Our target was an Arm DNA-binding domain-containing protein from Bacteroides fragilis, or possibly a single domain of it. The site lay along a helix near its C-terminus and the neighbouring strands and loops.

The target sequence was: MANLFITIVPTKKMLNGKHKVRIAVSHNLATRYIPTNIIIDAENEFKNGKVVKRPDKDILNARLKKIYDMYYERCMKIEYANTLTCTQLIKYCIFAESR

We began with this antibody Fv: VH: EVQLVQSGAEVKKPGASVKVSCKASGYDFDEAMIYWVRQAPGQGLEWIGEIFPWSDEVNFNEKFKSRATLTVDTSTSTAYLELSSLRSEDTAVYYCARVLGEEYWGQGTLVTVSS VL: DIQMTQSPSSLSASVGDRVTITCKASQNAIILIAWFQQKPGKAPKGLIYSASNLQSGVPSRFSGSGSGTDFTLTISSLQPEDFATYYCQQLFGDESTFGQGTKVEIK

Co-folded model of the target and the binder:
Amino acid sequence: MANLFITIVPTKKMLNGKHKVRIAVSHNLATRYIPTNIIIDAENEFKNGKVVKRPDKDILNARLKKIYDMYYERCMKIEYANTLTCTQLIKYCIFAESR
Amino acid sequence: EVQLVQSGAEVKKPGASVKVSCKASGYDFDEAMIYWVRQAPGQGLEWIGEIFPWSDEVNFNEKFKSRATLTVDTSTSTAYLELSSLRSEDTAVYYCARVLGEEYWGQGTLVTVSS
Amino acid sequence: DIQMTQSPSSLSASVGDRVTITCKASQNAIILIAWFQQKPGKAPKGLIYSASNLQSGVPSRFSGSGSGTDFTLTISSLQPEDFATYYCQQLFGDESTFGQGTKVEIK
């Protein structure tokens, strides 16, 4: 069963020092990441799966929930998901809808 | 529109390395995978590997894993393939492709390995 | 690792003919199959993604179908510009792989 989480990857910060918020997908003892277009200024603006310490946090968290729910639904629709590697699952989720 | 523009042709001696660039435009570079593929003269297509630009995660064809390096520079929207320990069998056209459902291909980079 | 077996390896057809090319995957590729065209001396051009979706800018005479292990590219009415080599590609496995190609020639 795949587990999805909203997170940042501190070691993969952008060139300008900011952080892109990501959807982590944990499946079959591996974790892979799907990027979002949501960017925060510093590591301390993210805690326990939520954007914190900024005026627009509620807007950003609402957008993140929409993105999370979209990927969660895609992952739950896959037949035989338990037979897939995490990479296969991510490729399906990214490629299933391009438009 | 999505475009991928690759670096120019290279002539290399056996044992050398080559680094091919692939500059992307027309989309958010961090949102799509980049594939690398090669085609030897008169032959079919051979997948070298892929990179997820947002995480620098890579997957390789096992044939190339010990000699190939895939990187990205997000600030210039450019992907790179470096292939080391070149031999004459590495003579091919090297392609990058951007993959997000739809596939868009670069124009190709001819790498010739000869003594 | 998923191997793609493409058939036929070549075919001859006339303008206006319906052309069918098949790919068989060694394992279930679900729907993560792409088809693309390559003309001599040119870069590949994407035609179909996710087994059946027409890529933008590709003529509607091209269509794709299939799921699981059996996939088909159809050209409903062959045009002079369709003489090329066609490849399928699976994107589902840990390593992506290509069919051997199908060369479509004028009769």

Every structure and verdict here came from prediction, and no affinity was measured. Numbering ran sequentially along each chain; binder residues are marked VH or VL, and unmarked ones belong to the target. Each mutant was built on the best design so far, which I'll call the reference, and compared with it.

Introducing VH D30A into the binder lowered its predicted affinity. This CDR-H1 aspartate had formed a salt bridge with K20, and alanine had no charge to offer the lysine. The mutant could not be placed reliably on the target, so the lost pairing was only a likely cause.

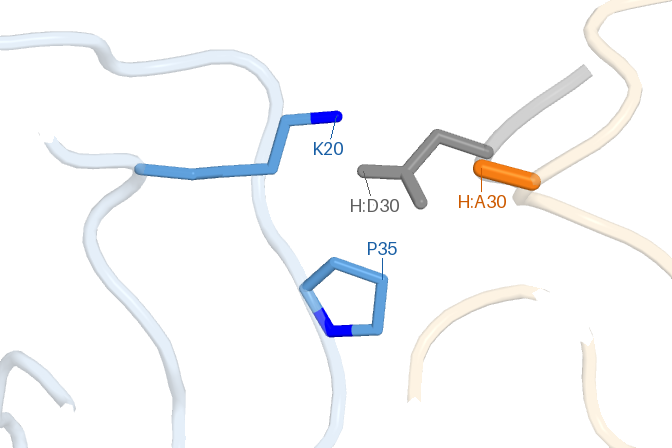
VH D30A is shown with K20 and P35, with the old side chain gray, the new one orange and target residues blue. In every panel, a dashed line is a polar contact in that particular model; the text goes by what most predictions agree on, which may be fewer bonds.

In terms of predicted binding, VL S56P made the binder superior to the reference. Neither serine nor proline kept a consistent contact with the target from this CDR-L2 position. Proline may have stiffened the loop, but the contacts did not explain the gain. We carried it forward.

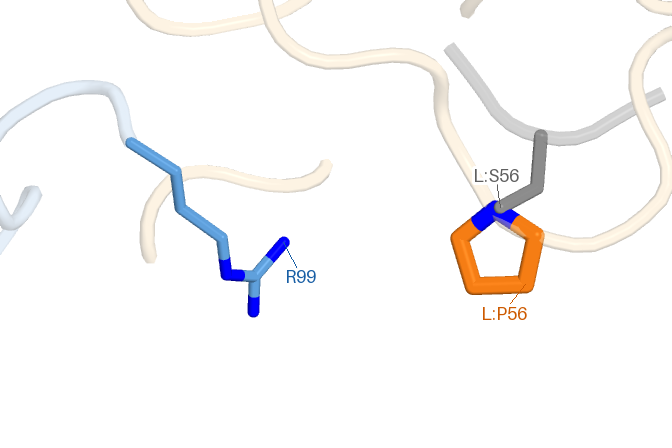
VL S56P is shown with the target's R99.

VL G93S, in CDR-L3, was predicted to be affinity-reducing. The glycine had hydrogen-bonded to K91 through its backbone, and with serine no dependable binding geometry emerged. Perhaps even a small side chain crowded this spot or disfavoured the backbone shape behind that bond.

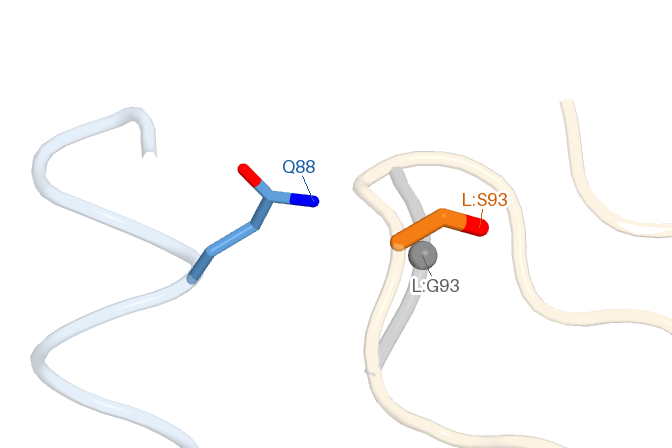
VL G93S is shown with the target's Q88.

For VH D30S, the computed verdict was a severely impaired binder. Serine, though polar, could not replace the charge that had paired with K20, and the complex was again uncertain. Taken with alanine, this suggested a need for the carboxylate, although it left open why serine fared worse.

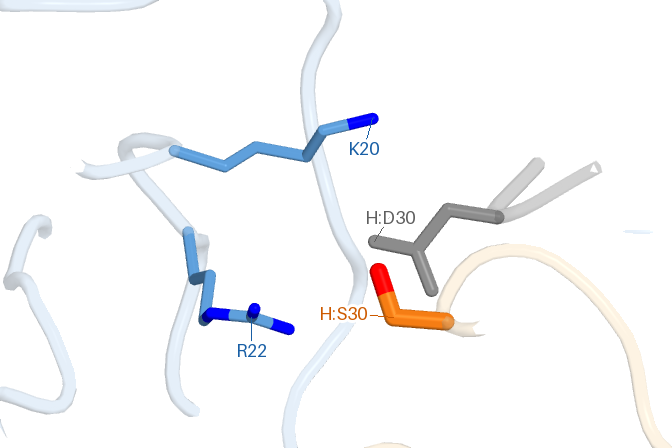
VH D30S is shown with the target's K20 and R22.

With VH F52W and VH S55G both present, the binder's hold was predicted to loosen. In CDR-H2, the phenylalanine had only grazed T87, I90 and K91, whereas tryptophan packed against T87, I90 and I94. Glycine gave up the serine's faint contact with K12. But notice the neighbour: VH W54 lost its hydrogen bonds to R22 and Y33 and its packing against I94. A bulkier ring or a looser backbone could each have displaced it.

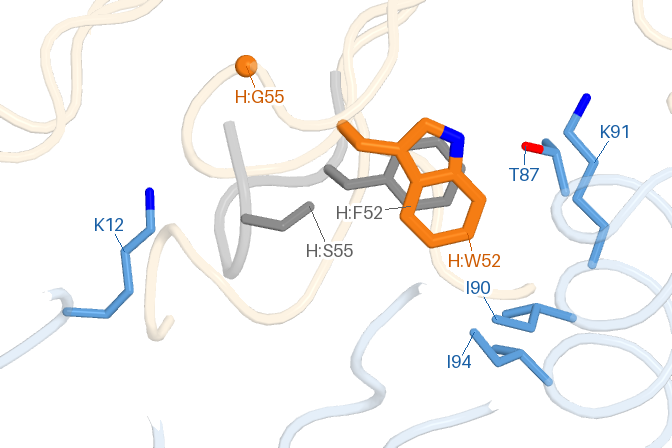
VH F52W and VH S55G are shown with the target's K12, T87, I90, K91 and I94.

Introducing VH M33L together with VL L91Y raised the predicted affinity. In CDR-H1, methionine had lain against K91 and F95, and leucine kept only F95. In CDR-L3, a leucine that had brushed K91 became a tyrosine resting on F95. Elsewhere, VH D30 gained packing against K20, and VH D56 against K12. Better burial of the F95 ring may have helped, though neither substitution could be credited alone. Both entered the reference.

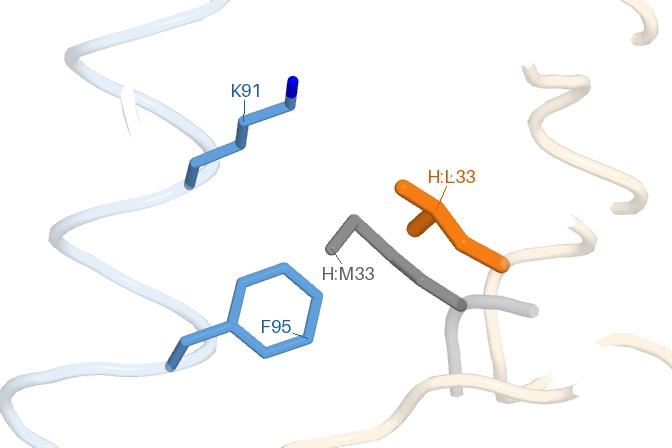
VH M33L is shown with the target's K91 and F95.

As for modelled binding, VH N59S left the binder inferior to that new reference. The CDR-H2 asparagine had made glancing contact with R32 and T87, and the shorter serine reached only T87. So small a change did not clearly account for the decline.

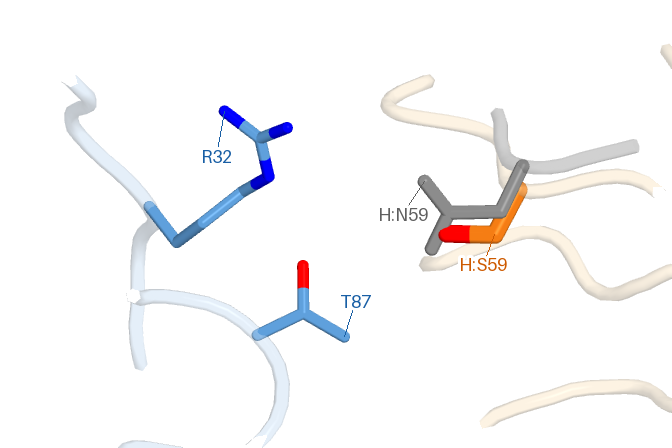
VH N59S is shown with the target's R32 and T87.

The prediction for VH S55D was affinity-neutral. In this reference the serine sat against Y33, while aspartate instead formed a salt bridge with R32. Meanwhile, VH P53 lost its backbone hydrogen bond to K12, and the packing of VH D30 on K20 and VH D56 on K12 disappeared. The gain and the losses apparently cancelled, and we kept serine.

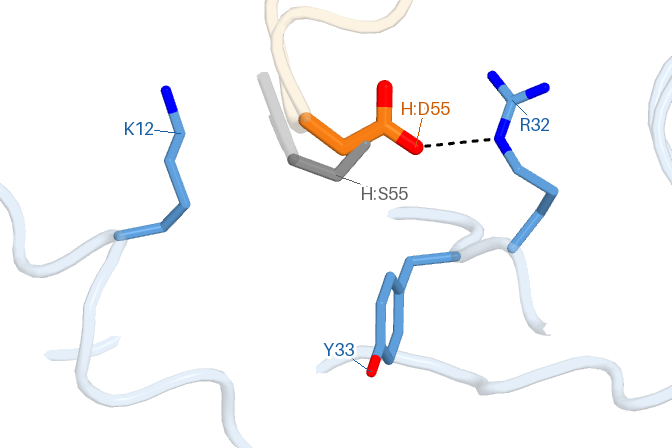
VH S55D is shown with the target's K12, R32 and Y33.

For VL N53W, the computed verdict was a roughly equivalent binder. The CDR-L2 asparagine had scarcely reached R99, and tryptophan packed against it. An indole can lie favourably on an arginine, but this one ended the target chain, where a contact may have been worth little. The reference stayed as it was.

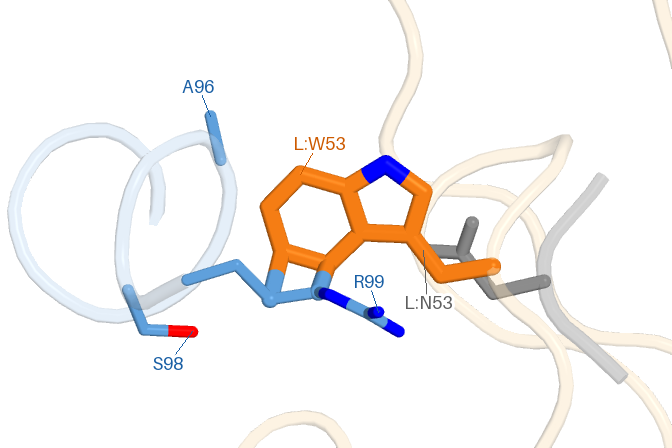
VL N53W is shown with the target's A96, S98 and R99.

Once VH L100F and VL F92L were present, the modelled hold loosened sharply. In CDR-H3, the leucine had rested on F95, and phenylalanine met I94 instead. In CDR-L3, the original ring had covered L84 and Q88; leucine kept Q88 and added a backbone hydrogen bond to it, but lost L84. Packing also vanished between VH D30 and K20, VH W54 and Y33, and VH D56 and K12. Either substitution might have shifted the fit.

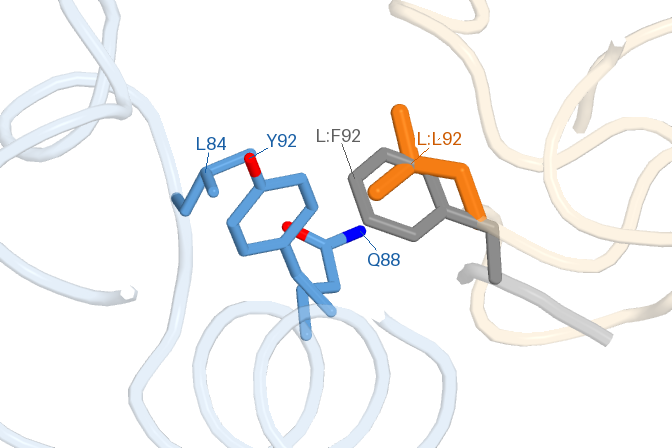
VL F92L is shown with the target's L84, Q88 and Y92.

Introducing VH E57I along with VL F92L greatly lowered the predicted affinity. The CDR-H2 glutamate had lain along R32 and formed a salt bridge with it, which isoleucine could not do. The ring covering L84 and Q88 was removed as well. No trustworthy arrangement of the complex emerged, and the two effects could not be separated.

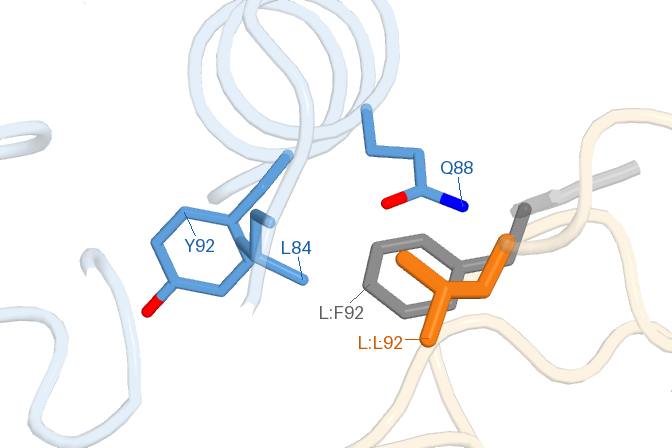
VL F92L, here paired with VH E57I, is shown with the target's L84, Q88 and Y92.

In terms of computed binding, VL G93I made the binder far inferior to the reference. Where glycine's backbone had bonded to K91, there was now a bulky, branched residue. Its contacts could not be assigned with confidence, but a heavier penalty than serine's fitted the idea of a cramped position.

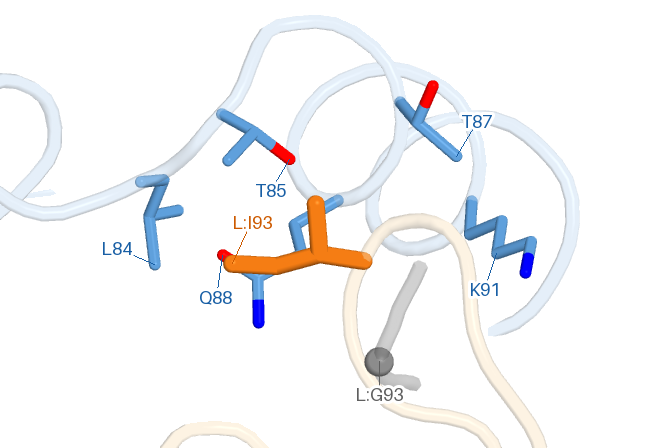
VL G93I, laid onto the earlier design's pose, is shown with the target's L84, T85, T87, Q88 and K91.

VL Y91E was predicted to be affinity-enhancing. The tyrosine's packing against F95 gave way to a hydrogen bond from the glutamate's backbone to K91. New packing also appeared: VH F52 on T87, VH W54 on F95, and VH L100 on K91. An acid near a lysine might have been favourable, but no salt bridge was seen for it. Removing the large ring may instead have let the VH loops settle closer. This mutant became the reference.

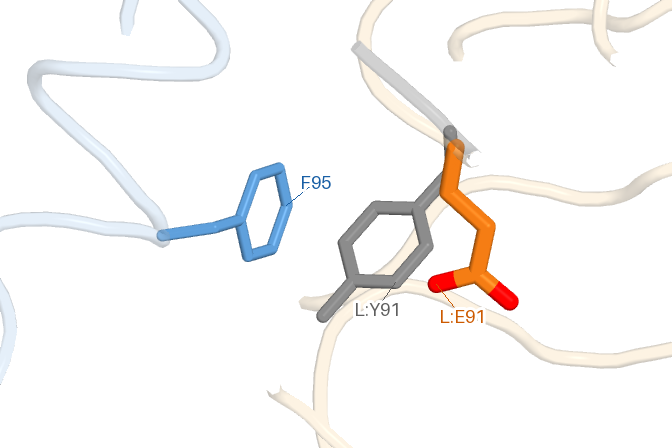
VL Y91E is shown with the target's F95.

For VH P53Q, the modelled verdict was a badly impaired binder. The CDR-H2 proline had accepted a backbone hydrogen bond from K12, while glutamine made no lasting contact. Its neighbours lost packing too: VH F52 against I90, VH S55 against Y33, and VH D56 against K12. Proline had probably held the loop in a shape that served them all.

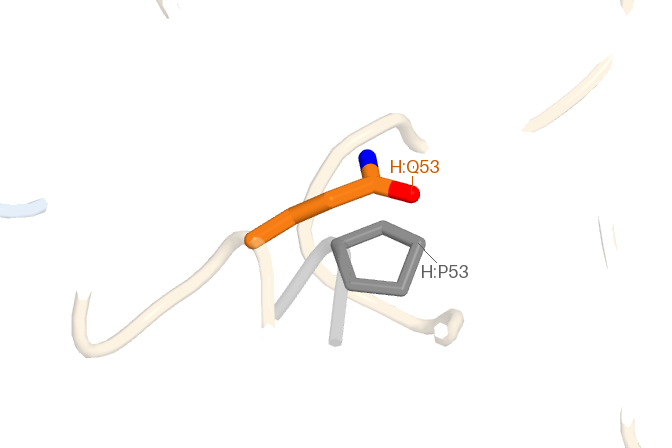
VH P53Q is shown with no target residue close enough to be drawn.

With VL F92I in place, the hold was predicted to loosen greatly. Like leucine earlier, isoleucine packed against Q88 and bonded to it through the backbone, yet lost L84. VH F52 also left I90, and the framework residue VH T74 lost a hydrogen bond to K12. This time the substitution stood alone, suggesting that the aromatic ring's reach mattered more than the added bond.

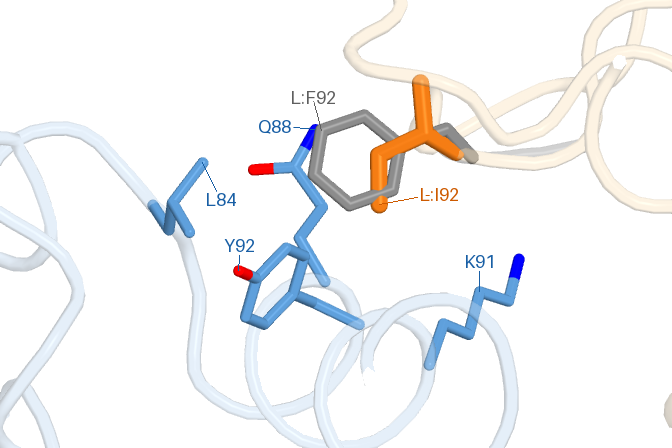
VL F92I is shown with the target's L84, Q88, K91 and Y92.

Introducing VL G93Y lowered the predicted affinity by a wide margin. The glycine that had bonded to K91 became a large aromatic residue, and the binder's placement was again unresolved. Serine, isoleucine and tyrosine thus all pointed to a need for glycine's small size or backbone freedom.

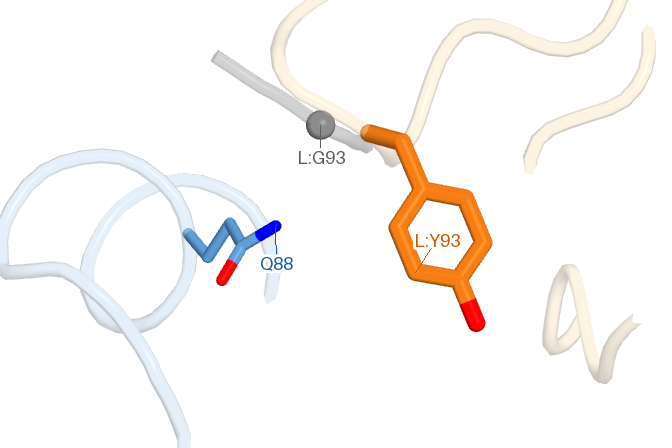
VL G93Y is shown with the target's Q88.

The best design overall was therefore the VL Y91E mutant, which differed from the start by VH M33L, VL S56P and VL L91E. Its predicted binding was far better than the starting design's, although the modelled interface carried only moderate confidence.

Its sequence was: VH: EVQLVQSGAEVKKPGASVKVSCKASGYDFDEALIYWVRQAPGQGLEWIGEIFPWSDEVNFNEKFKSRATLTVDTSTSTAYLELSSLRSEDTAVYYCARVLGEEYWGQGTLVTVSS VL: DIQMTQSPSSLSASVGDRVTITCKASQNAIILIAWFQQKPGKAPKGLIYSASNLQPGVPSRFSGSGSGTDFTLTISSLQPEDFATYYCQQEFGDESTFGQGTKVEIK

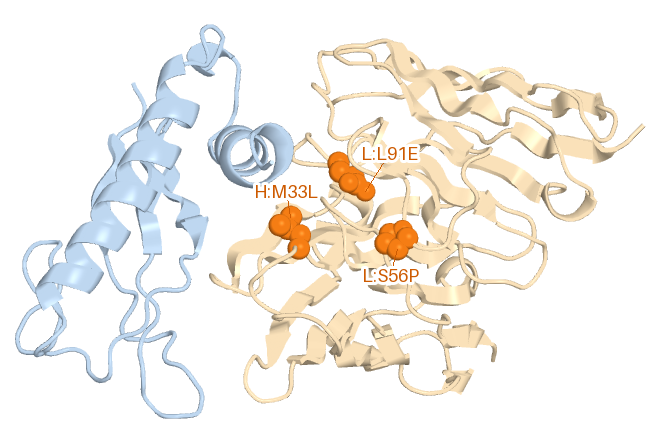
The whole final complex is shown with the target pale blue, the binder pale orange and the side chains that differ from the start as orange spheres.

So what did this target want? The predictions favoured acids facing its basic residues: VH D28 and VH D30 at K20, VH D56 at K12, VH E57 at R32, and VH E50 at K91. They favoured hydrophobic cover for F95 from VH L33, VH W54, VH L100 and VL L32. In CDR-H2, they preferred VH P53, with VH W54 bonded to R22 and Y33. In CDR-L3, they preferred glutamate over tyrosine at VL 91, the ring of VL F92 across L84 and Q88, and VL G93 offering its backbone to K91. Proline was also favoured at VL 56, for reasons the contacts did not reveal.

They argued against neutralising VH D30, shortening VH N59, replacing VH P53, making VL F92 aliphatic, or giving VL G93 a side chain. And they gave no reason to chase a new contact at the cost of those its neighbours already made.